The target is an arrestin-like N-terminal domain-containing protein from an uncultured archaeon.

Target sequence: MNILEPGGTLDIGLKKDSFMPGEMLKGRVKLILDKPVKARRFLISLIGEEWVDVSCGSGKSQRAKKEEIKIHGDEIELSGETVYDLVEKDFEFKIPEDAPPTIEGNGAGLRWFLHAKLDISMGRDKNARRELFVY

Starting binder sequence: QKSIYYKDIEKAEEIYESSKNKEEAIEKFKKFLEEVEEDKNERRRRFVKIMLIMLENGDFKFAFFR

A model of the two together, with the target as the first chain:
Amino acid sequence: MNILEPGGTLDIGLKKDSFMPGEMLKGRVKLILDKPVKARRFLISLIGEEWVDVSCGSGKSQRAKKEEIKIHGDEIELSGETVYDLVEKDFEFKIPEDAPPTIEGNGAGLRWFLHAKLDISMGRDKNARRELFVY
Amino acid sequence: QKSIYYKDIEKAEEIYESSKNKEEAIEKFKKFLEEVEEDKNERRRRFVKIMLIMLENGDFKFAFFR
Repeated sequence: MNILEPGGTLDIGLKKDSFMPGEMLKGRVKLILDKPVKARRFLISLIGEEWVDVSCGSGKSQRAKKEEIKIHGDEIELSGETVYDLVEKDFEFKIPEDAPPTIEGNGAGLRWFLHAKLDISMGRDKNARRELFVY
Repeated sequence: QKSIYYKDIEKAEEIYESSKNKEEAIEKFKKFLEEVEEDKNERRRRFVKIMLIMLENGDFKFAFFR
């Protein structure tokens, strides 16, 4: 039997997933574990990220490139070191006033997402991700 | 008051609409990037560079959501 990640659910709840720069994003995270787990902290982050993924075949003037650049990282510690079982927490982030909008295309893009993480002392972390659209 | 990124998207759309082919669009876009670099705003420069990469990778029509 493979016991790498604790059983349960980690859910990021939002009323909507589209936002304007400067807007307050309000949400609720819910963690339910099948058994209590000791973890260092419970985090939620707002991440803006540029990505490039181009093949070398058409980019002879420049080498093939695959990279990700974090352009925004805002993190909230929802709870500290303790034994986790059932946790519900409200959270909010301000979308930066100067946030670049979400764009997607071939070979490059800019994305926004929420990332919830239970940082488990012994074993695999529990993670959840929720894509956003900033317009 | 809209962010400067919306103005950059509008400019990208103008370049696309005014260009007869991909090569002309890329040439205009590179000049646009040179103008943006004068602003010394690294985040804006990378945003515009992302759009140029999209165009170079065959997205002659940009798919900007919203």

All structures and binding outcomes here are computer predictions, not measurements.

The first mutant of the binder, Arg46→Lys + Ile53→Val + Phe65→Asn, is predicted to bind much more weakly than the starting design. In the binder's third helix, Arg46 forms a salt bridge with target Glu50, whereas lysine only grazes that residue despite having the same charge. Further along, valine keeps Ile53's contact with target Ala108 but no longer reaches target Val52. Loop residue 65 gives up a faint contact with target Phe133. Any of these losses could contribute, and the starting design is kept.

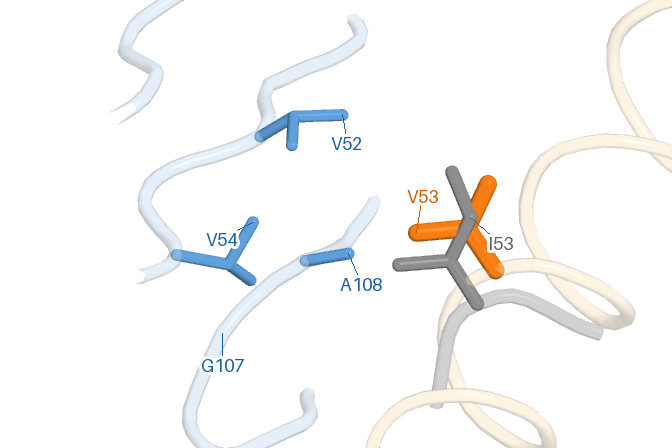
Ile53→Val beside target Val52, Val54, Gly107 and Ala108, with the old side chain in gray, the new one in orange and target residues in blue. Each close-up shows one of several predicted models, with close polar atoms joined by dashes; the text counts only contacts that most of the models share.

Ser3→Asn is expected to enhance affinity. Serine, in the binder's N-terminal loop, has no lasting contact with the target, but asparagine hydrogen-bonds to the backbone of target Ala99. Its longer side chain plausibly brings a polar group within reach of the exposed loop backbone. Binder Tyr6 also gains contact with target Pro21, and binder Arg46 with target Ile69. This mutant becomes the best design so far.

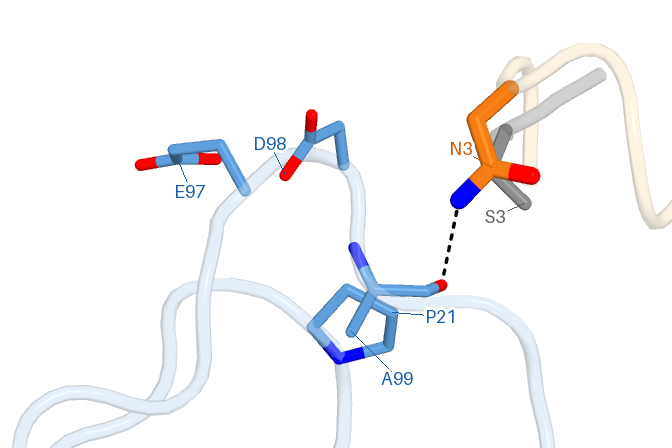
Ser3→Asn with target Pro21, Glu97, Asp98 and Ala99.

Phe47→Tyr + Met54→Leu is predicted to improve binding further, and both changes are carried forward. In the third helix, tyrosine preserves the phenylalanine's nonpolar contacts with target Pro100, Pro101, Ile103 and Leu110, and adds a hydrogen bond to the Pro101 backbone. Leu54 lies against target Gly105 and Ala108, as methionine did, and also meets Glu104. Binder Asn3 now bonds to the backbone of target Glu97 as well. The tyrosine hydroxyl is an attractive explanation, but its effect cannot be separated from that of the leucine.

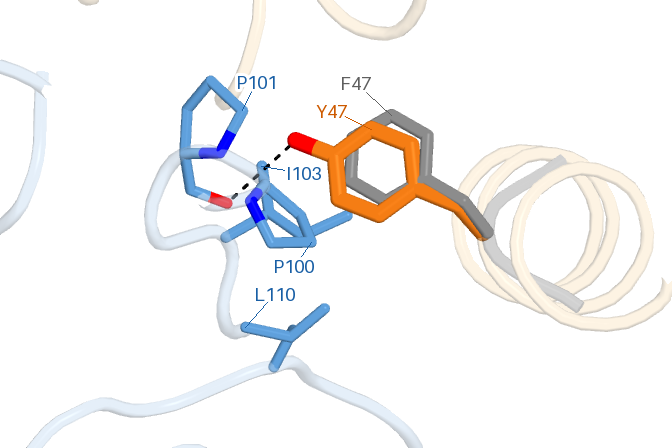
Phe47→Tyr among target Pro100, Pro101, Ile103 and Leu110.

With Tyr5→Ile + Tyr6→Glu + Ile50→Ser, the binder is predicted to bind far more weakly, and no reliable bound arrangement emerges. In the best design so far, the two tyrosines of the first helix together cover target Pro21, Pro100, Pro101 and Tyr135, while Ile50 in the third helix rests against target Glu50, Ala108 and Gly109. Removing so much nonpolar surface from both helices probably undermines the fit. The changes are discarded.

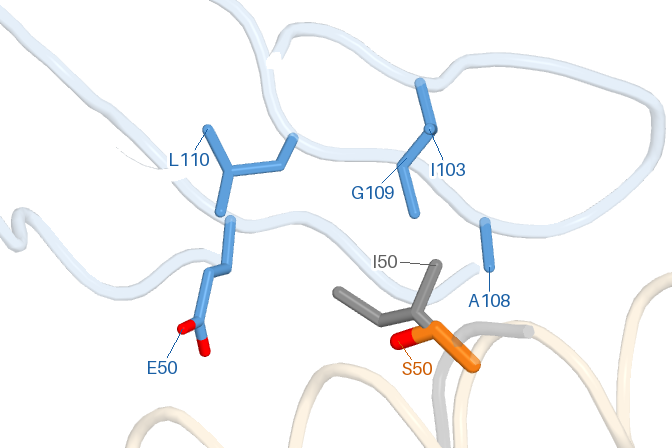
Ile50→Ser laid onto the earlier design's pose, with target Glu50, Ile103, Ala108, Gly109 and Leu110.

Tyr5→His + Phe65→Arg leaves predicted affinity about the same and is not adopted. Histidine lies against target Pro100 and Pro101 just as tyrosine does, suggesting that a smaller flat ring can serve here. Arg65 has only a glancing contact with target Phe133 where phenylalanine had a firmer one, at no evident cost.

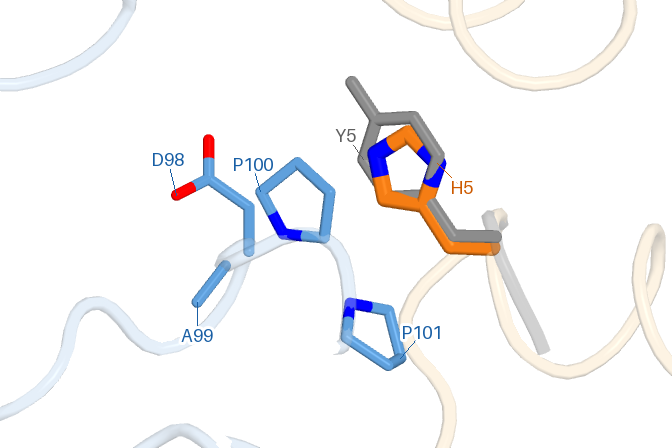
Tyr5→His beside target Asp98, Ala99, Pro100 and Pro101.

The mutant Tyr5→Trp + Arg43→Phe + Arg46→Tyr is predicted to destabilize the complex severely. Each new ring finds partners on the target: Trp5 hydrogen-bonds to the Asp98 backbone, Phe43 in the third helix meets Ile69 and Ile71, and Tyr46 contacts Val52 and bonds to Glu67. However, the salt bridge to target Glu50 disappears, as does the hold of binder Asn3 on target residues 97–99. The new contacts apparently fail to compensate, and the mutant is set aside.

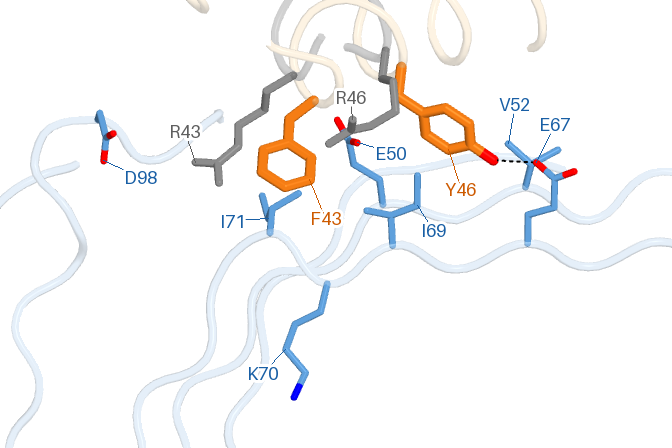
Arg46→Tyr and Arg43→Phe with target Glu50, Val52, Glu67, Ile69 and Ile71.

A large drop in affinity is expected for Tyr47→Leu + Phe62→Trp + Arg66→Leu, which yields no dependable model of the complex and is dropped. Binder loop residues Phe62 and Arg66 contribute little contact beforehand, whereas Tyr47 is extensively engaged. The likeliest cause is therefore Leu47, which lacks both the broad ring and the hydroxyl, although a bulky tryptophan could also interfere.

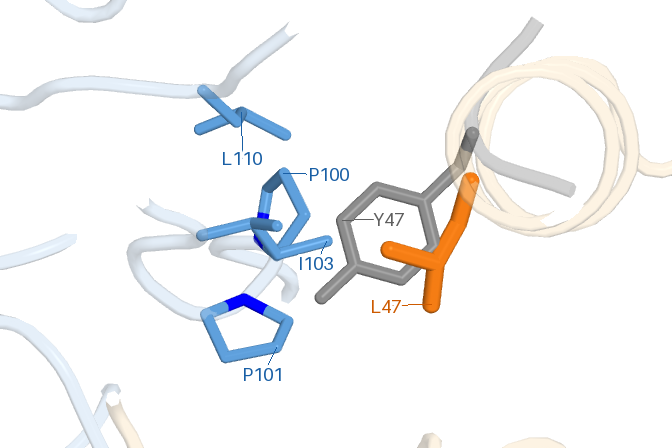
Tyr47→Leu with target Pro100, Pro101, Ile103 and Leu110.

Tyr47→Ser + Leu54→Pro is predicted to impair binding greatly, again without a trustworthy bound structure. Serine has a hydroxyl but is too short to fill the space tyrosine occupies. Proline cannot donate a backbone hydrogen bond and may distort the third helix where it meets target Gly105 and Ala108. Either could be enough, and neither is retained.

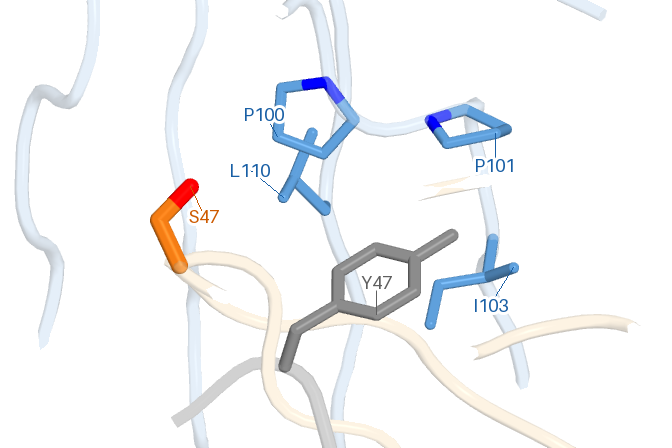
Tyr47→Ser laid onto the earlier design's pose, with target Pro100, Pro101, Ile103 and Leu110.

For Ile9→Thr + Arg43→Leu + Leu54→Asn, the prediction is much weaker binding. Threonine in the first helix loses the isoleucine's contact with target Pro101, while Leu43 settles against target Ile71. Asn54 hydrogen-bonds to the backbone of target Asn106, Gly107 and Ala108, but binder Asn57 loses its grip on Asn106. Polar groups must shed water to pair up, so the new bonds may not repay the lost nonpolar contact. The best design so far stands.

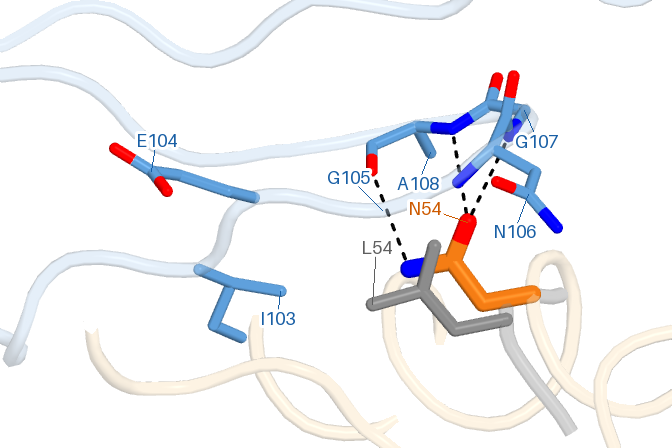
Leu54→Asn beside the target segment from Ile103 to Ala108.

Arg43→Gln alone has little effect on predicted binding and is not taken up. The arginine only brushes target Glu50, Ile71 and Asp98, and glutamine is similarly peripheral. A positive charge here seems dispensable, even with acidic target residues nearby.

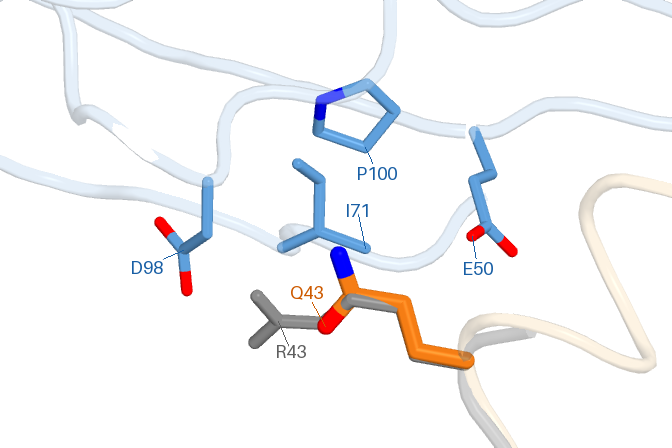
Arg43→Gln near target Glu50, Ile71, Asp98 and Pro100.

Ile4→Val + Tyr5→Phe + Lys7→Glu, all in the first helix, is expected to bind about as well as the best design so far, which stays in place. Positions 4 and 7 make no persistent target contact before or after. Phe5 keeps its ring against target Pro100, though not Pro101, suggesting that the hydroxyl of Tyr5 is not needed.

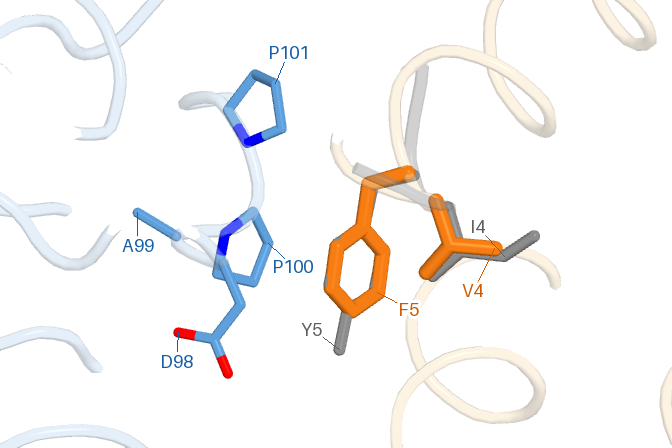
Tyr5→Phe and Ile4→Val with target Asp98, Ala99, Pro100 and Pro101.

Tyr6→Gln + Arg43→Gln + Leu54→Val is predicted to bind more tightly and becomes the best design so far. Gln6 preserves the contacts with target Pro21 and Pro101 and the hydrogen bond to the Tyr135 backbone, so a ring appears unnecessary there. The compact Val54 still meets target Gly105 and Ala108 but leaves Glu104. Elsewhere, binder Tyr5 trades target Pro101 for Asp98, binder Arg66 gains target Phe133, and hydrogen bonds to the target Asn106 backbone are lost. Since Arg43→Gln was neutral alone, the gain probably involves position 6 or 54, but the contacts do not clearly explain it.

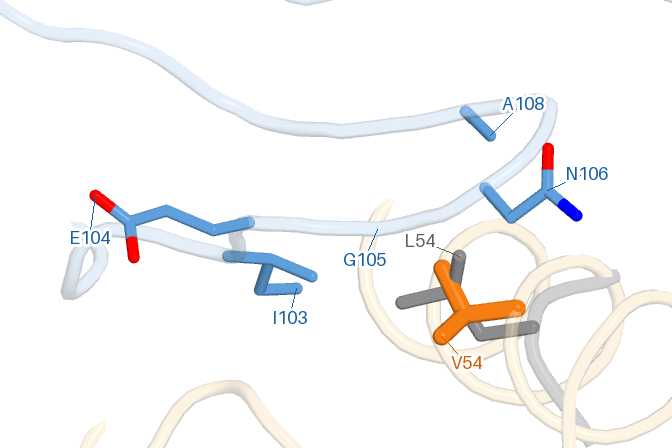
Leu54→Val with target Ile103, Glu104, Gly105, Asn106 and Ala108.

Tyr5→Phe + Tyr47→Phe + Asn57→Ser is expected to reduce affinity sharply and is rejected. The binder shifts on the target, and its Asn3 lets go of target residues 97–99. Phe47 loses the hydrogen bond to target Pro101 and the contacts with Pro100 and Leu110. Ser57, in the third helix, meets target Val54 instead of Asn106. Phe5 was tolerated earlier, which points toward the other two changes. The Tyr47 hydroxyl may help fix the binder's position, although the starting design docks without it.

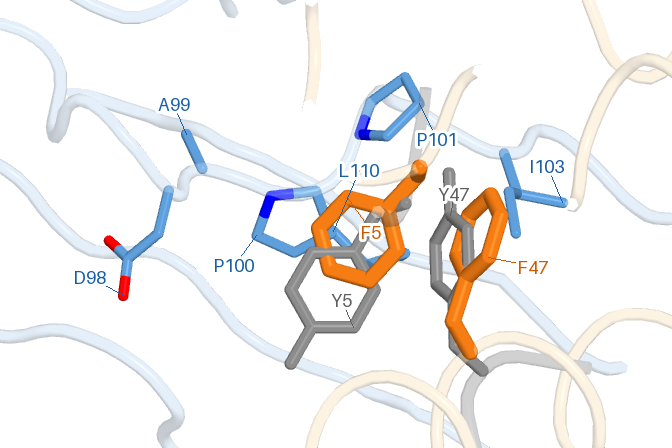
Tyr47→Phe and Tyr5→Phe with target Asp98, Pro100, Pro101, Ile103 and Leu110.

Arg46→Tyr + Arg66→Tyr is predicted to destabilize the complex substantially, so both arginines stay. Tyr46 still lies against target Glu50 and Ile69 but cannot form the salt bridge. At the binder's C-terminus, Arg66 hydrogen-bonds to target Ser18 and contacts Phe133, whereas tyrosine merely skims Tyr135. The result fits the earlier signs that Arg46 matters, though position 66 may share responsibility.

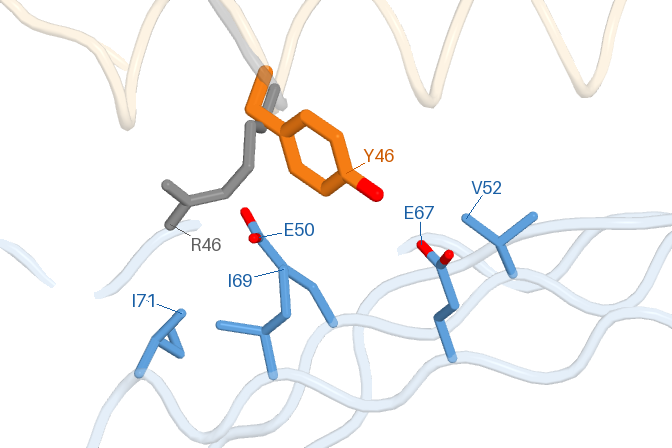
Arg46→Tyr with target Glu50, Val52, Glu67, Ile69 and Ile71.

No appreciable difference in binding is predicted for Asn21→Ser, and it is not kept. This binder loop position lies away from the interface, and neither side chain engages the target.

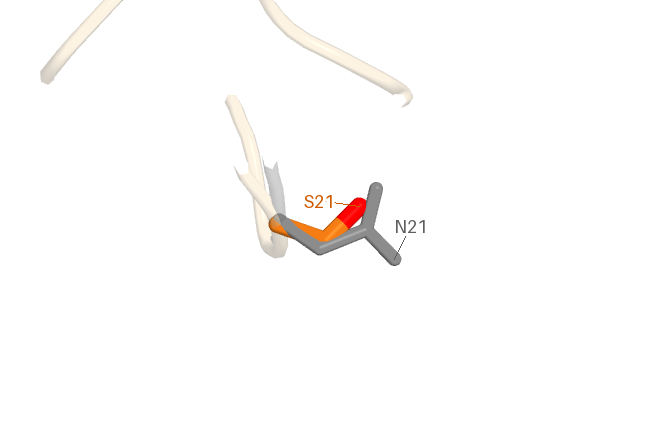
Asn21→Ser, with no target residue close enough to be drawn.

Phe65→Arg, now on its own, is expected to leave affinity essentially unchanged. Phenylalanine has no stable target contact in this design, and arginine only grazes target Tyr135. As before, the position seems to matter little, and Phe65 remains.

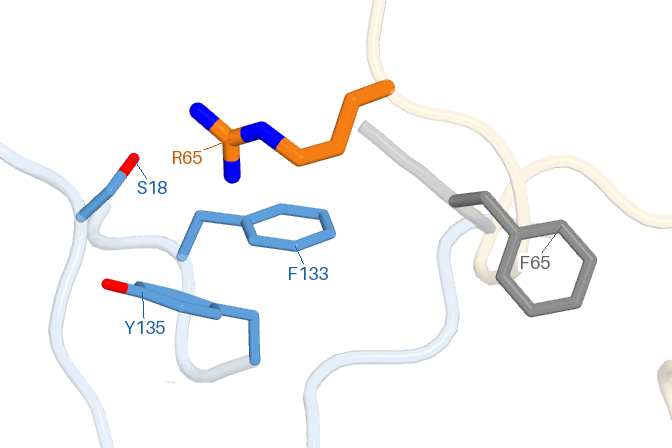
Phe65→Arg, with the old binder laid onto the new pose, near target Ser18, Phe133 and Tyr135.

Asn3→Lys + Phe64→Tyr is predicted to impair binding and is not carried forward. Lysine makes none of the asparagine's backbone hydrogen bonds and finds no steady partner, even with acidic target Glu97 and Asp98 nearby. In the binder's C-terminal loop, Tyr64 loses the contact with target Ile103, perhaps because a hydroxyl suits that nonpolar spot poorly. Both losses may count.

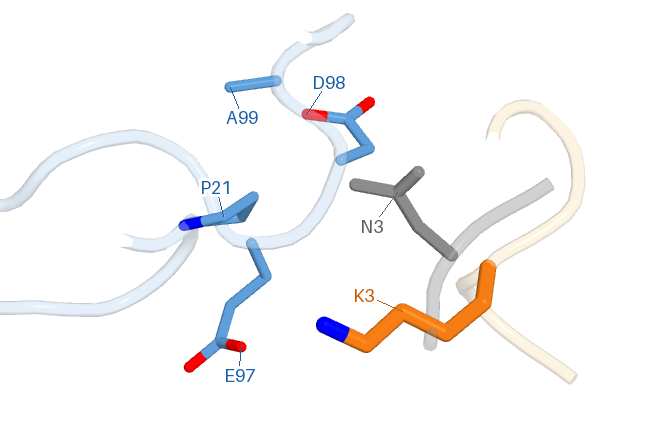
Asn3→Lys with target Pro21, Glu97, Asp98 and Ala99.

Arg46→Glu + Val54→Ile + Phe64→His is predicted to bind more weakly, leaving the best design so far unchanged. Glu46 replaces the salt bridge with a negative charge close to target Glu50, and His64 loses contact with target Ile103. Ile54 meets target Gly105 and Ala108 just as valine does, so charge repulsion and the lost nonpolar contact are the more probable causes.

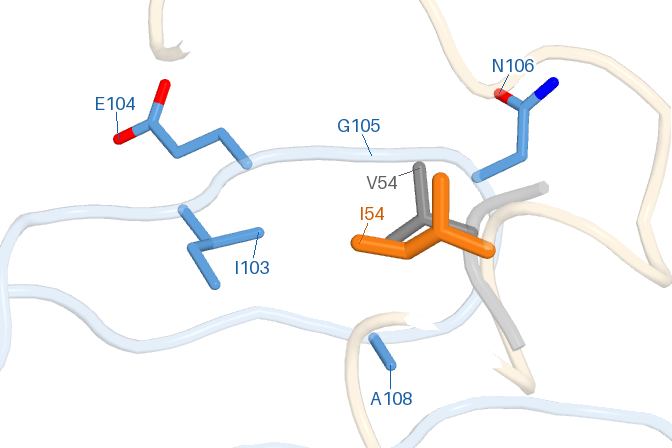
Val54→Ile with target Ile103, Glu104, Gly105, Asn106 and Ala108.

With Gln43→Arg + Ala63→Gly, predicted binding stays about level, and neither change is adopted. The restored arginine only skims target Glu50 and Asp98, and binder loop residue 63 stays at the fringe of target Glu104 with or without its methyl group.

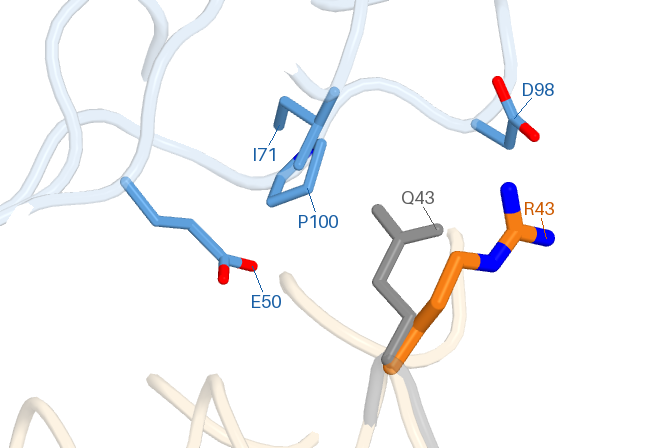
Gln43→Arg near target Glu50, Ile71, Asp98 and Pro100.

The best design overall carries Ser3→Asn + Tyr6→Gln + Arg43→Gln + Phe47→Tyr + Met54→Val. It is predicted to bind much more tightly than the starting design, and its interface is modelled with confidence.

Final binder sequence: QKNIYQKDIEKAEEIYESSKNKEEAIEKFKKFLEEVEEDKNEQRRRYVKIMLIVLENGDFKFAFFR

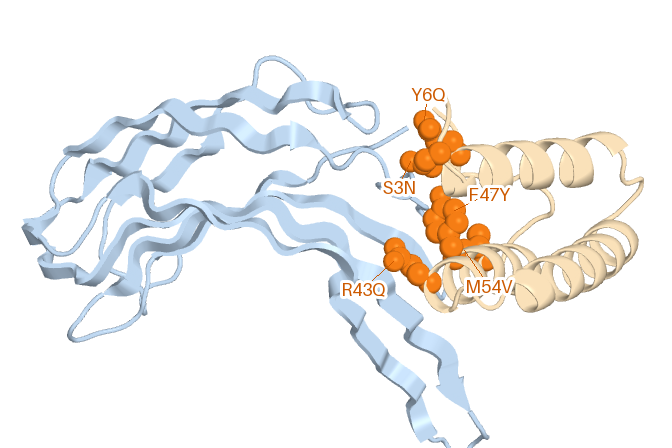
The whole final complex, with the target in pale blue, the binder in pale orange and the side chains that differ from the start as orange spheres.

The predictions favor a binder that follows the target's loop from Glu97 to Ala108, covering its nonpolar surfaces and hydrogen-bonding to its backbone. At the center, they favor tyrosine at binder position 47, with its ring against target Pro100, Pro101, Ile103 and Leu110 and a bond to the Pro101 backbone. Asparagine at binder position 3 reaches the backbone of target Glu97 and Ala99, and is the one gain traced to a single change. Arginine at binder position 46 pairs with target Glu50, and every mutant replacing it fares worse, though always alongside other changes.

Around these, the favored design places nonpolar side chains at binder positions 9, 50, 51, 53 and 64, against target Pro101, Ile103, Val52 and Ala108, with a compact aliphatic one such as valine at 54. A tyrosine, phenylalanine or histidine ring at binder position 5 covers target Pro100, and glutamine suffices at 6 to bond to the target Tyr135 backbone. Binder Asn57 and Arg66 meet target Asn106 and Ser18 at the edges, while binder positions 4, 7, 21, 43, 63 and 65 tolerate the changes seen in the neutral mutants. The predictions argue against shrinking residue 47, putting proline in the third helix, setting an acid opposite target Glu50, or trading nonpolar contacts for polar ones simply to add hydrogen bonds.